# Mutating a minibinder against a Sphingobacterium ester cyclase

The target is an ester cyclase from Sphingobacterium sp. 18053, or possibly one domain of it.

Target sequence: MKSNKNIVTDFVNEIWNEKKITNIQRYLTDEFVDHSLPTGMPKNWEGTQKWIMATSVSFQHLTVIEDIISEGDKVFMRISMKLRHTGLWRNYQPTGTEVTTEGYRLFRISNGQITEHWATIDGSKIETAILGSEHRCKV

Starting binder: MSSSFSSEEYERMAKSVKTKLRERRKEFPDVSLEELLEVIKEVYNMYYNDIDESIFDEVLEEVKAE

The two are predicted to dock like this:
């Protein structure tokens, strides 16, 4: 029997890092809700799948789990994302800039599957790194 | 409407989209080219206004022929 920590760790490794995206429903229920997706996207497992692929349009990316805490039906992780800016992101054409940004993910788990997700990822740190590489400085 | 880009800008964007579609095909081999292109289009439409849709149709036809 997998622990809740192992379920979310395996989700991150198989889906985000190894990009075995068509296996996403091994981890996410039919009623899964992703509270972290942009306005206008479906907040369901299809939306999450699309968002992971969209991240790959903009970046080569690797998620490192830095801390993981489980209590009850919740698992919380602090992450780093190692990024290389390889595609269009916001108003920036690819710069090749490498940056490690930080973030947090919260998961709710029921019966061995993930039912909800919340997240915050530090986009400001990415933007600052890209602007530094393009020599755009405010005086 | 379809010519809001110069000929040079059109070709540059088509090349960019084509490169991205080929990369995504390698990265997500079990996802259809049509779905991968839709993801690319959504990312580009977040940040550009008035993209000529013919860019995406043209790129899809070309990459499918490979």
């Amino acid at each position: 029997m997998k622990s809740n920590k192992n379920i979310v760790t395996d989700f991150v490794n198989e889906i985000w890092n190894e990009k075995k995206i068509t296996n996403i429903q091994r981890y996410l229920t039919d009623e899964f809700v992703d509270h972290s997706l942009p306005t206008g996207m479906p907040k369901n497992w299809e939306g999450t799948q699309k968002w992971i692929m969209a991240t790959s349009v903009s970046f080569q990316h690797l998620t490192v789990i830095e801390d993981i805490i489980s209590e009850g039906d919740k698992v919380f992780m602090r992450i780093s994302m190692k990024l290389r800016h390889t595609g269009l992101w916001r108003n920036y054409q690819p710069t090749g800039t490498e940056v490690t940004t930080e973030g947090y993910r919260l998961f709710r788990i029921s019966n061995g599957q993930i039912t909800e997700h919340w997240a915050t990822i530090d986009g400001s740190k990415i933007e600052t790194a890209i602007l530094g590489s393009e020599h755009r400085c405010k005086v | 409407m379809s010519s809001s880009f110069s000929s040079e800008e059109y070709e540059r964007m088509a090349k960019s989209v084509k490169t991205k579609l080929r990369e995504r095909r390698k990265e997500f081999p079990d996802v259809s080219l049509e779905e991968l292109l839709e993801v690319i289009k959504e990312v580009y439409n977040m940040y550009y206004n008035d993209i000529d849709e013919s860019i995406f149709d043209e790129v899809l036809e070309e990459v499918k022929a490979e």

Every structure and binding outcome here is computed rather than measured.

## 1. Tyrosine 44 to isoleucine

Mutating tyrosine 44 to isoleucine, in the binder's second helix, is predicted to harm binding. Tyr44 rests against the target's Leu88, which the shorter isoleucine only grazes, and the binder's Lys20 loses its hydrogen bond to the backbone of target Val57. Reach seems to matter as well as hydrophobicity. The starting design remains the parent, the best design so far.

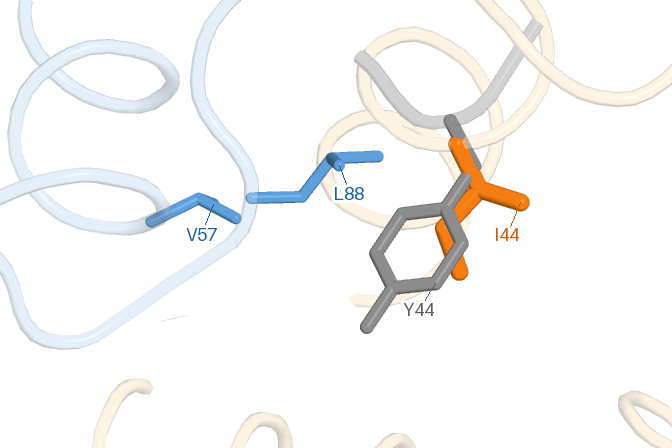
Tyrosine 44 to isoleucine near target Val57 and Leu88, with the old side chain gray, the new one orange and target residues blue. Only one of the repeated predictions is pictured each time, with dashes for its possible hydrogen bonds; the text counts only contacts that most of the models share.

## 2. Glutamate 27 to asparagine

Glutamate 27 to asparagine, in the first helix, badly hurts modelled binding. Glu27 forms a salt bridge with the target's Lys19 and a hydrogen bond with its Ser56, whereas the shorter, neutral asparagine holds no lasting contact. The binder's Arg24 and Phe28 also lose packing, suggesting that the glutamate steadies this whole region. The parent is kept.

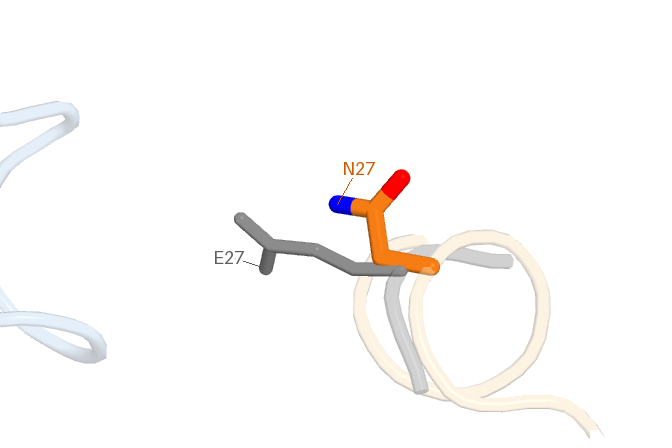
Glutamate 27 to asparagine, with the old binder laid onto the new pose and no target residue close enough to draw.

## 3. Glutamate 35 to aspartate

The glutamate 35 to aspartate variant is expected to engage the target about as strongly as the parent. From the second helix, Glu35 only brushes the target's Gln49 and Met53, so shortening it probably sacrifices little. The parent stands.

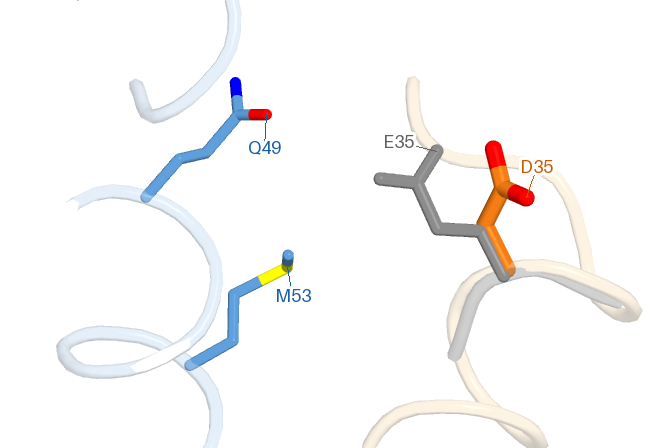
Glutamate 35 to aspartate beside target Gln49 and Met53.

## 4. Lysine 20 to tyrosine, isoleucine 40 to valine, tyrosine 47 to isoleucine

This variant combines lysine 20 to tyrosine, isoleucine 40 to valine and tyrosine 47 to isoleucine, and its predicted binding is far weaker than the parent's. In the first helix, Lys20 donates hydrogen bonds to the backbone of target Val57 and Thr86; tyrosine offers only packing, against Ser56 and Val57. In the second, Val40 gains contact with Val57, while Ile47 trades the target's Trp89 for Asn91. The lost hydrogen bonds and aromatic contact are both plausible causes. None of the mutations is kept.

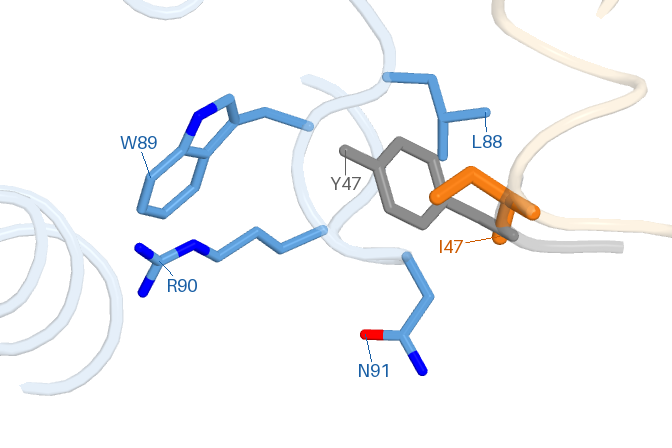
Tyrosine 47 to isoleucine among target Leu88, Trp89, Arg90 and Asn91.

## 5. Glutamate 35 to leucine, glutamate 42 to asparagine

Glutamate 35 to leucine with glutamate 42 to asparagine, set against the parent, gives the variant the predicted advantage. Both lie in the second helix. Leu35 packs against the target's Met53 and Lys50, whose hydrocarbon portions suit a nonpolar neighbor. Asn42 gives up the salt bridge to Lys50, but the binder's Glu38 takes it over. The pair apparently adds packing while preserving charge pairing, though neither mutation can be credited alone. This variant becomes the parent.

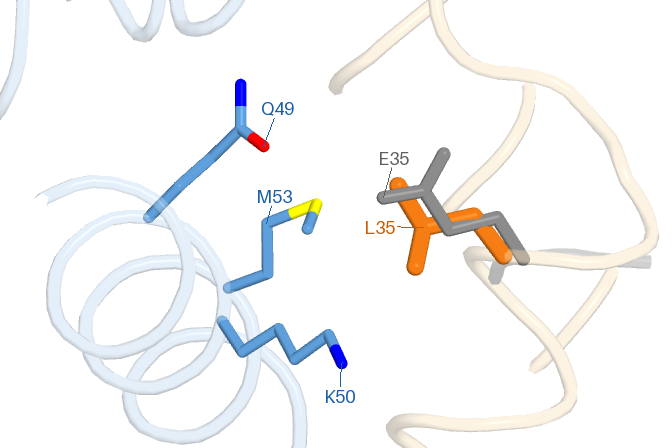
Glutamate 35 to leucine beside target Gln49, Lys50 and Met53.

## 6. Valine 43 to leucine

Valine 43 to leucine, in the second helix, is computed to be very harmful to binding. Val43 fits against the target's Ala54 and Val57, and leucine retains only Val57. The site appears to need valine's compact shape. The parent is unchanged.

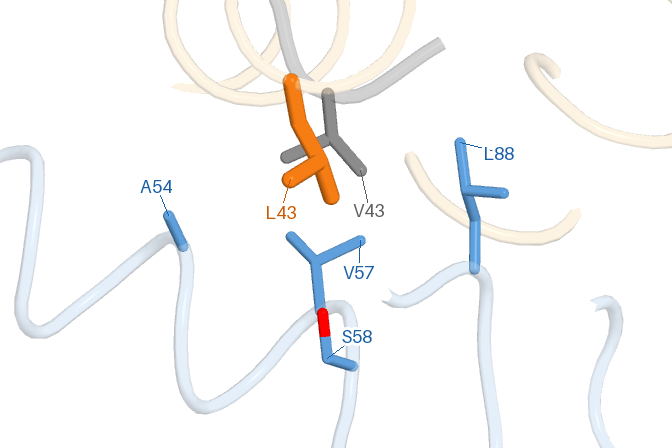
Valine 43 to leucine near target Ala54, Val57, Ser58 and Leu88.

## 7. Valine 31 to serine, leucine 35 to valine

Together, valine 31 to serine and leucine 35 to valine sharply reduce predicted binding. Val31, in the loop after the first helix, and Leu35 both lie against the target's Met53. The polar serine and the shorter valine only skim it, and position 35 loses target Lys50. Uncovering the methionine probably explains the decline. Both mutations are dropped.

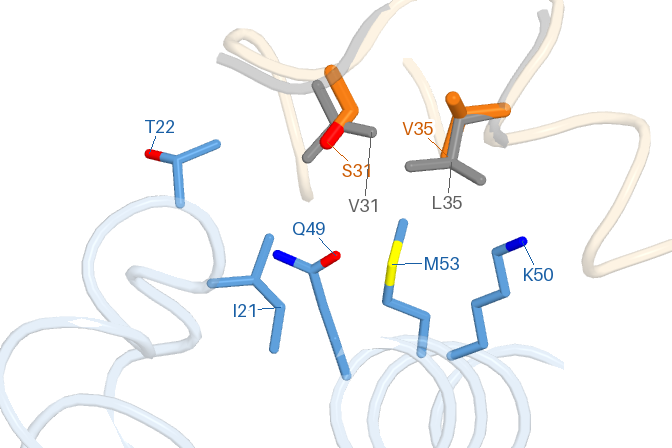
Valine 31 to serine and leucine 35 to valine near target Ile21, Thr22, Lys50 and Met53.

## 8. Valine 39 to threonine

The valine 39 to threonine variant is modelled to engage the target much less strongly than the parent. Val39, in the second helix, contacts the target's Lys50, Met53 and Ala54; threonine keeps only Met53. The binder's Val31 and Leu35 lose packing too. Since the two side chains are similar in shape, the likely cost is a hydroxyl in a nonpolar patch. Valine stays.

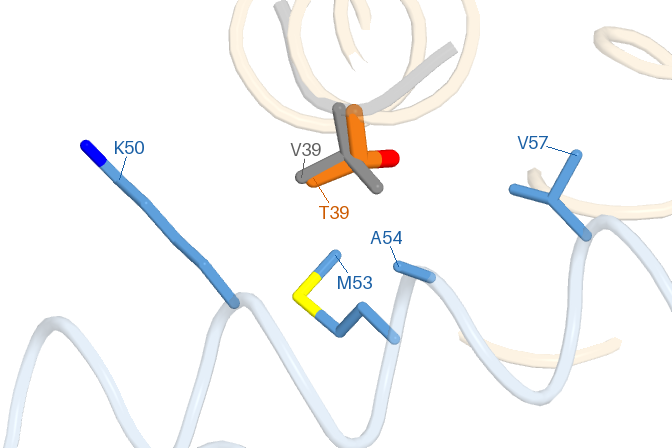
Valine 39 to threonine among target Lys50, Met53, Ala54 and Val57.

## 9. Leucine 35 to tyrosine, valine 39 to phenylalanine

With leucine 35 to tyrosine and valine 39 to phenylalanine, expected binding is far weaker than the parent's. The original side chains sit a helical turn apart against the target's Lys50 and Met53. The variant cannot be placed reliably, so its contacts are unknown, but the rings may overcrowd this surface. The parent is retained.

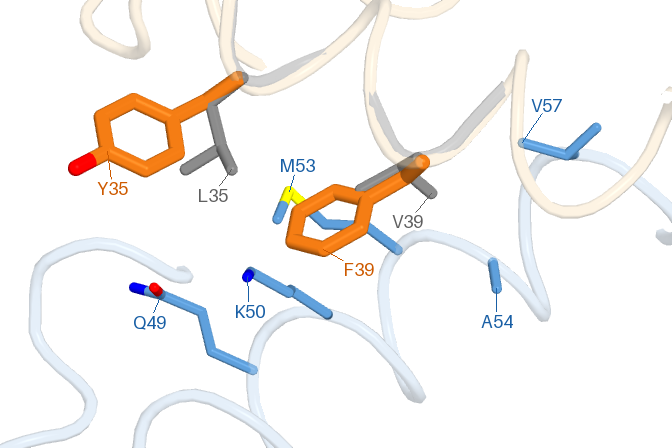
Leucine 35 to tyrosine and valine 39 to phenylalanine, laid onto the earlier design's pose near target Lys50, Met53 and Ala54.

## 10. Valine 43 to tyrosine

Between valine 43 to tyrosine and the parent, the predicted advantage goes to the parent by a wide margin. No dependable binding arrangement emerges. As with leucine, a larger side chain seems unable to take valine's place against the target's Ala54 and Val57. The mutation is discarded.

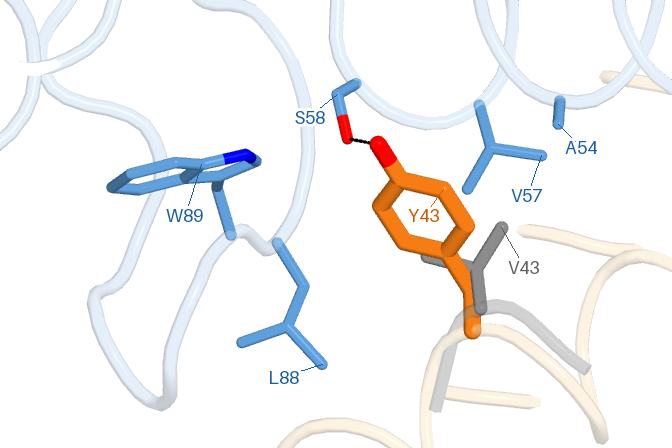
Valine 43 to tyrosine near target Ala54, Val57, Leu88 and Trp89.

## 11. Glutamate 27 to leucine, aspartate 30 to glutamate

Glutamate 27 to leucine with aspartate 30 to glutamate is predicted to be highly detrimental to binding. In the parent, Glu27 pairs with the target's Lys19, and the loop residue Asp30 touches its Thr22. The variant's position on the target is uncertain. Losing the charge at 27 would fit the asparagine result, but this pair does not isolate it. The parent stands.

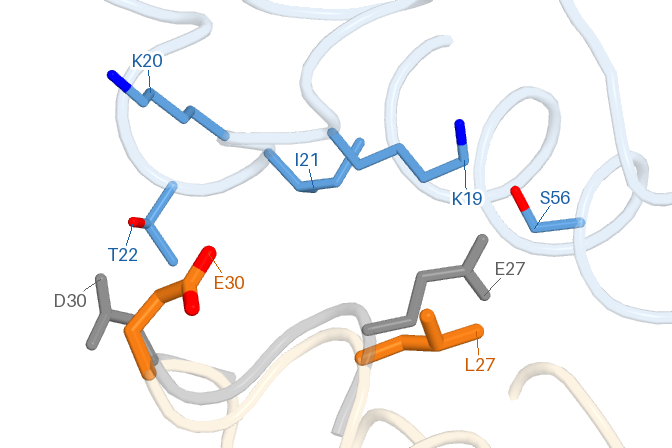
Glutamate 27 to leucine and aspartate 30 to glutamate near target Lys19, Thr22 and Ser56.

## 12. Arginine 24 to glutamine, phenylalanine 28 to histidine, aspartate 30 to histidine

Arginine 24 to glutamine, phenylalanine 28 to histidine and aspartate 30 to histidine together neither help nor hurt computed binding appreciably. In the first helix, Gln24 keeps arginine's contact with target Val57 and hydrogen bonds to the backbone of Ser56. In the loop, His28 retains the target's Lys19 but loses Ile21, Met53 and Ser56, while His30 only grazes Thr22. Gains may offset losses, though the contacts do not settle this. The parent is kept.

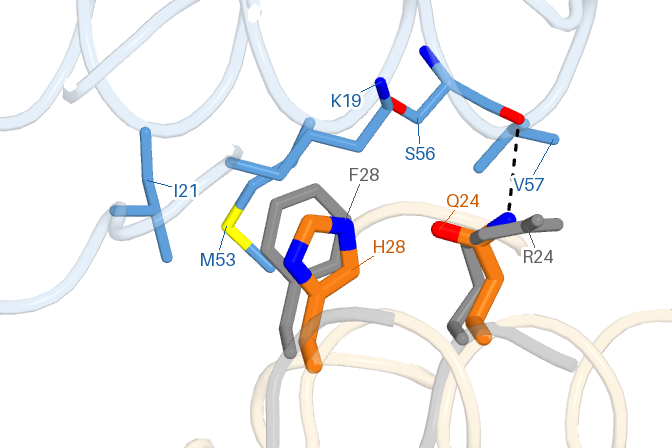
Arginine 24 to glutamine and phenylalanine 28 to histidine near target Lys19, Ile21, Met53, Ser56 and Val57.

## 13. Glutamate 27 to serine, valine 31 to methionine

The variant with glutamate 27 to serine and valine 31 to methionine is expected to bind far less strongly than the parent. It has no trustworthy modelled placement. Serine cannot reproduce the salt bridge to the target's Lys19, and methionine may be too long for valine's place against target Met53. Either could be responsible, and neither is kept.

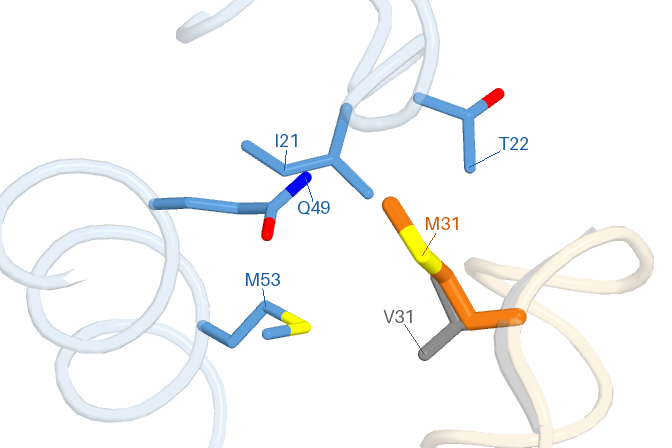
Valine 31 to methionine, laid onto the earlier design's pose near target Ile21, Thr22, Gln49 and Met53.

## 14. Arginine 24 to valine

For arginine 24 to valine, predicted binding is stronger than the parent's. Arg24 lies against the target's Ser56 and Val57, while valine contacts only Val57. The binder's Lys20 gains packing on Val57, although its Glu27 loses the hydrogen bond to Ser56. A compact nonpolar group may suit Val57 better than a long, flexible cation, but the contacts give only a partial explanation. This variant becomes the parent.

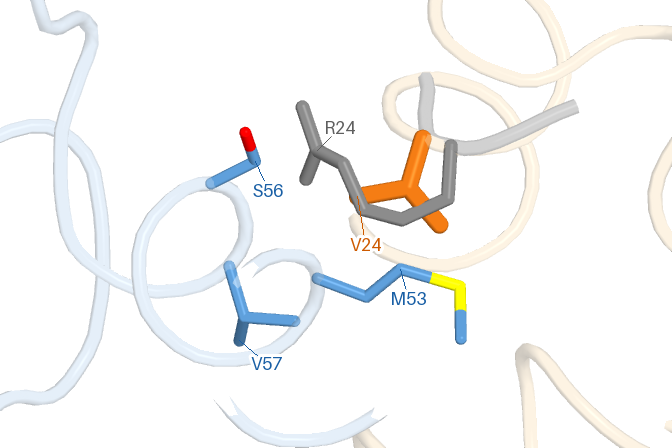
Arginine 24 to valine near target Met53, Ser56 and Val57.

## 15. Valine 31 to methionine, leucine 36 to lysine, tyrosine 44 to isoleucine

Against valine 31 to methionine, leucine 36 to lysine and tyrosine 44 to isoleucine combined, the parent holds a large predicted advantage. Its Val31 meets the target's Met53, its Leu36 brushes that residue from the second helix, and its Tyr44 covers target Leu88. The variant yields no credible arrangement. Ile44 was unfavorable alone, and a charge at 36 or extra length at 31 may add to the cost. All are dropped.

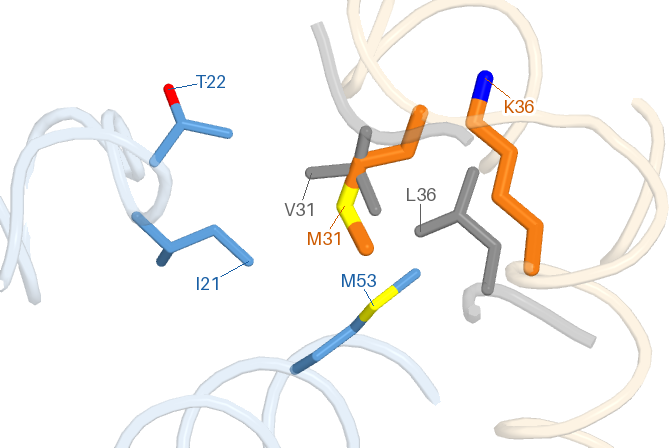
Valine 31 to methionine and leucine 36 to lysine near target Ile21, Thr22 and Met53.

## 16. Valine 24 to isoleucine, aspartate 30 to glutamate

Valine 24 to isoleucine with aspartate 30 to glutamate is essentially inconsequential for modelled binding. Isoleucine meets the target's Val57 as valine does. Glu30 reaches a hydrogen bond with target Thr22, and the binder's Glu27 regains its bond to Ser56, yet these bring no net benefit, perhaps because water competes for such groups. The tolerance of Glu30 points toward Leu27 as the problem in variant 11. The parent remains.

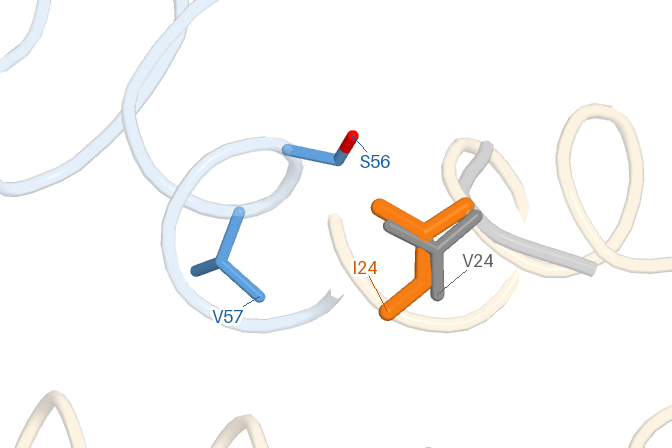
Valine 24 to isoleucine beside target Ser56 and Val57.

## 17. Phenylalanine 28 to tyrosine, aspartate 30 to alanine, tyrosine 48 to leucine

Phenylalanine 28 to tyrosine, aspartate 30 to alanine and tyrosine 48 to leucine, all in loops, together help predicted binding. Tyr28 preserves the ring's packing against the target's Lys19, Ile21, Met53 and Ser56, and its hydroxyl allows a hydrogen bond to Ser56. Ala30, like aspartate, scarcely reaches target Thr22. Leu48 keeps contact with target Leu88 but forfeits a hydrogen bond to Gln93. Tyr28 is a plausible source of the gain, though it is not tested alone. This variant becomes the parent.

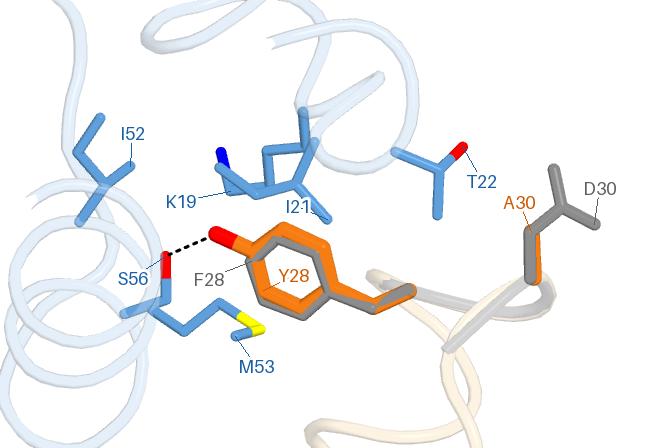
Phenylalanine 28 to tyrosine and aspartate 30 to alanine near target Lys19, Ile21, Thr22, Met53 and Ser56.

## 18. Leucine 36 to tyrosine

The leucine 36 to tyrosine variant is computed to engage the target less strongly than the parent. Leucine only brushes the target's Met53, whereas tyrosine packs against both Met53 and Val57. However, the binder's Val24 loses its own contact with Val57, so the ring may displace a better-fitting neighbor. The parent is retained.

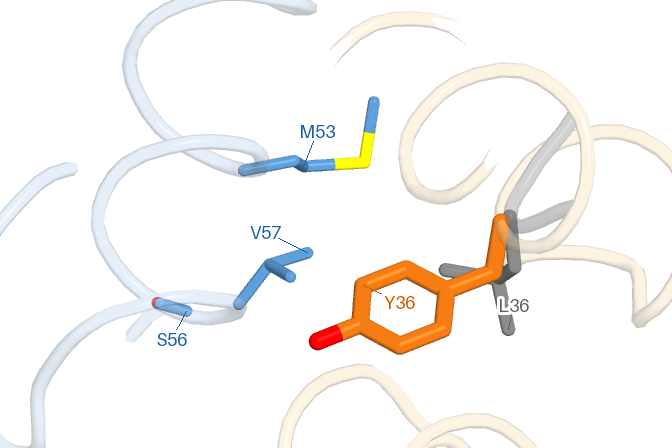
Leucine 36 to tyrosine near target Met53, Ser56 and Val57.

## The resulting design

Variant 17 is the best overall, with a confidently modelled interface and far better predicted binding than the starting design. It carries Val24, Tyr28, Ala30, Leu35, Asn42 and Leu48.

Final binder: MSSSFSSEEYERMAKSVKTKLREVRKEYPAVSLELLLEVIKNVYNMYLNDIDESIFDEVLEEVKAE

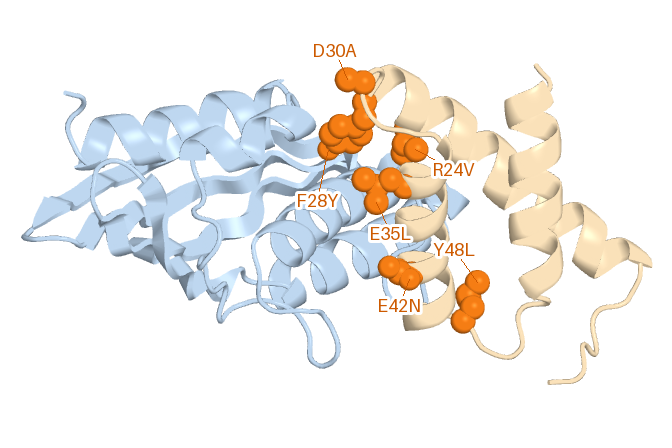
The final complex, with the target pale blue, the binder pale orange and side chains that differ from the start as orange spheres.

## What the target wants

The predictions favor closely fitted nonpolar side chains along the target helix bearing Met53, Ala54 and Val57. Single mutations support valine at binder positions 24, 39 and 43, and combined mutations suggest Val31 and Leu35. Aromatic rings suit the flanks: Tyr28 by the target's Ile21 and Ser56, and Tyr44 and Tyr47 on its Leu88 loop.

Around this core, the favored designs keep Glu27 beside the target's Lys19, although the final model shows packing there without the earlier salt bridge. They also keep Lys20 for backbone hydrogen bonds and an acid, finally Glu38, paired with target Lys50. Position 30 appears tolerant.

The predictions disfavor added bulk at 36 or 43, a polar group at 39, a shorter side chain at 44 and removal of the glutamate at 27. An added contact seems useful only when neighboring residues keep their fit.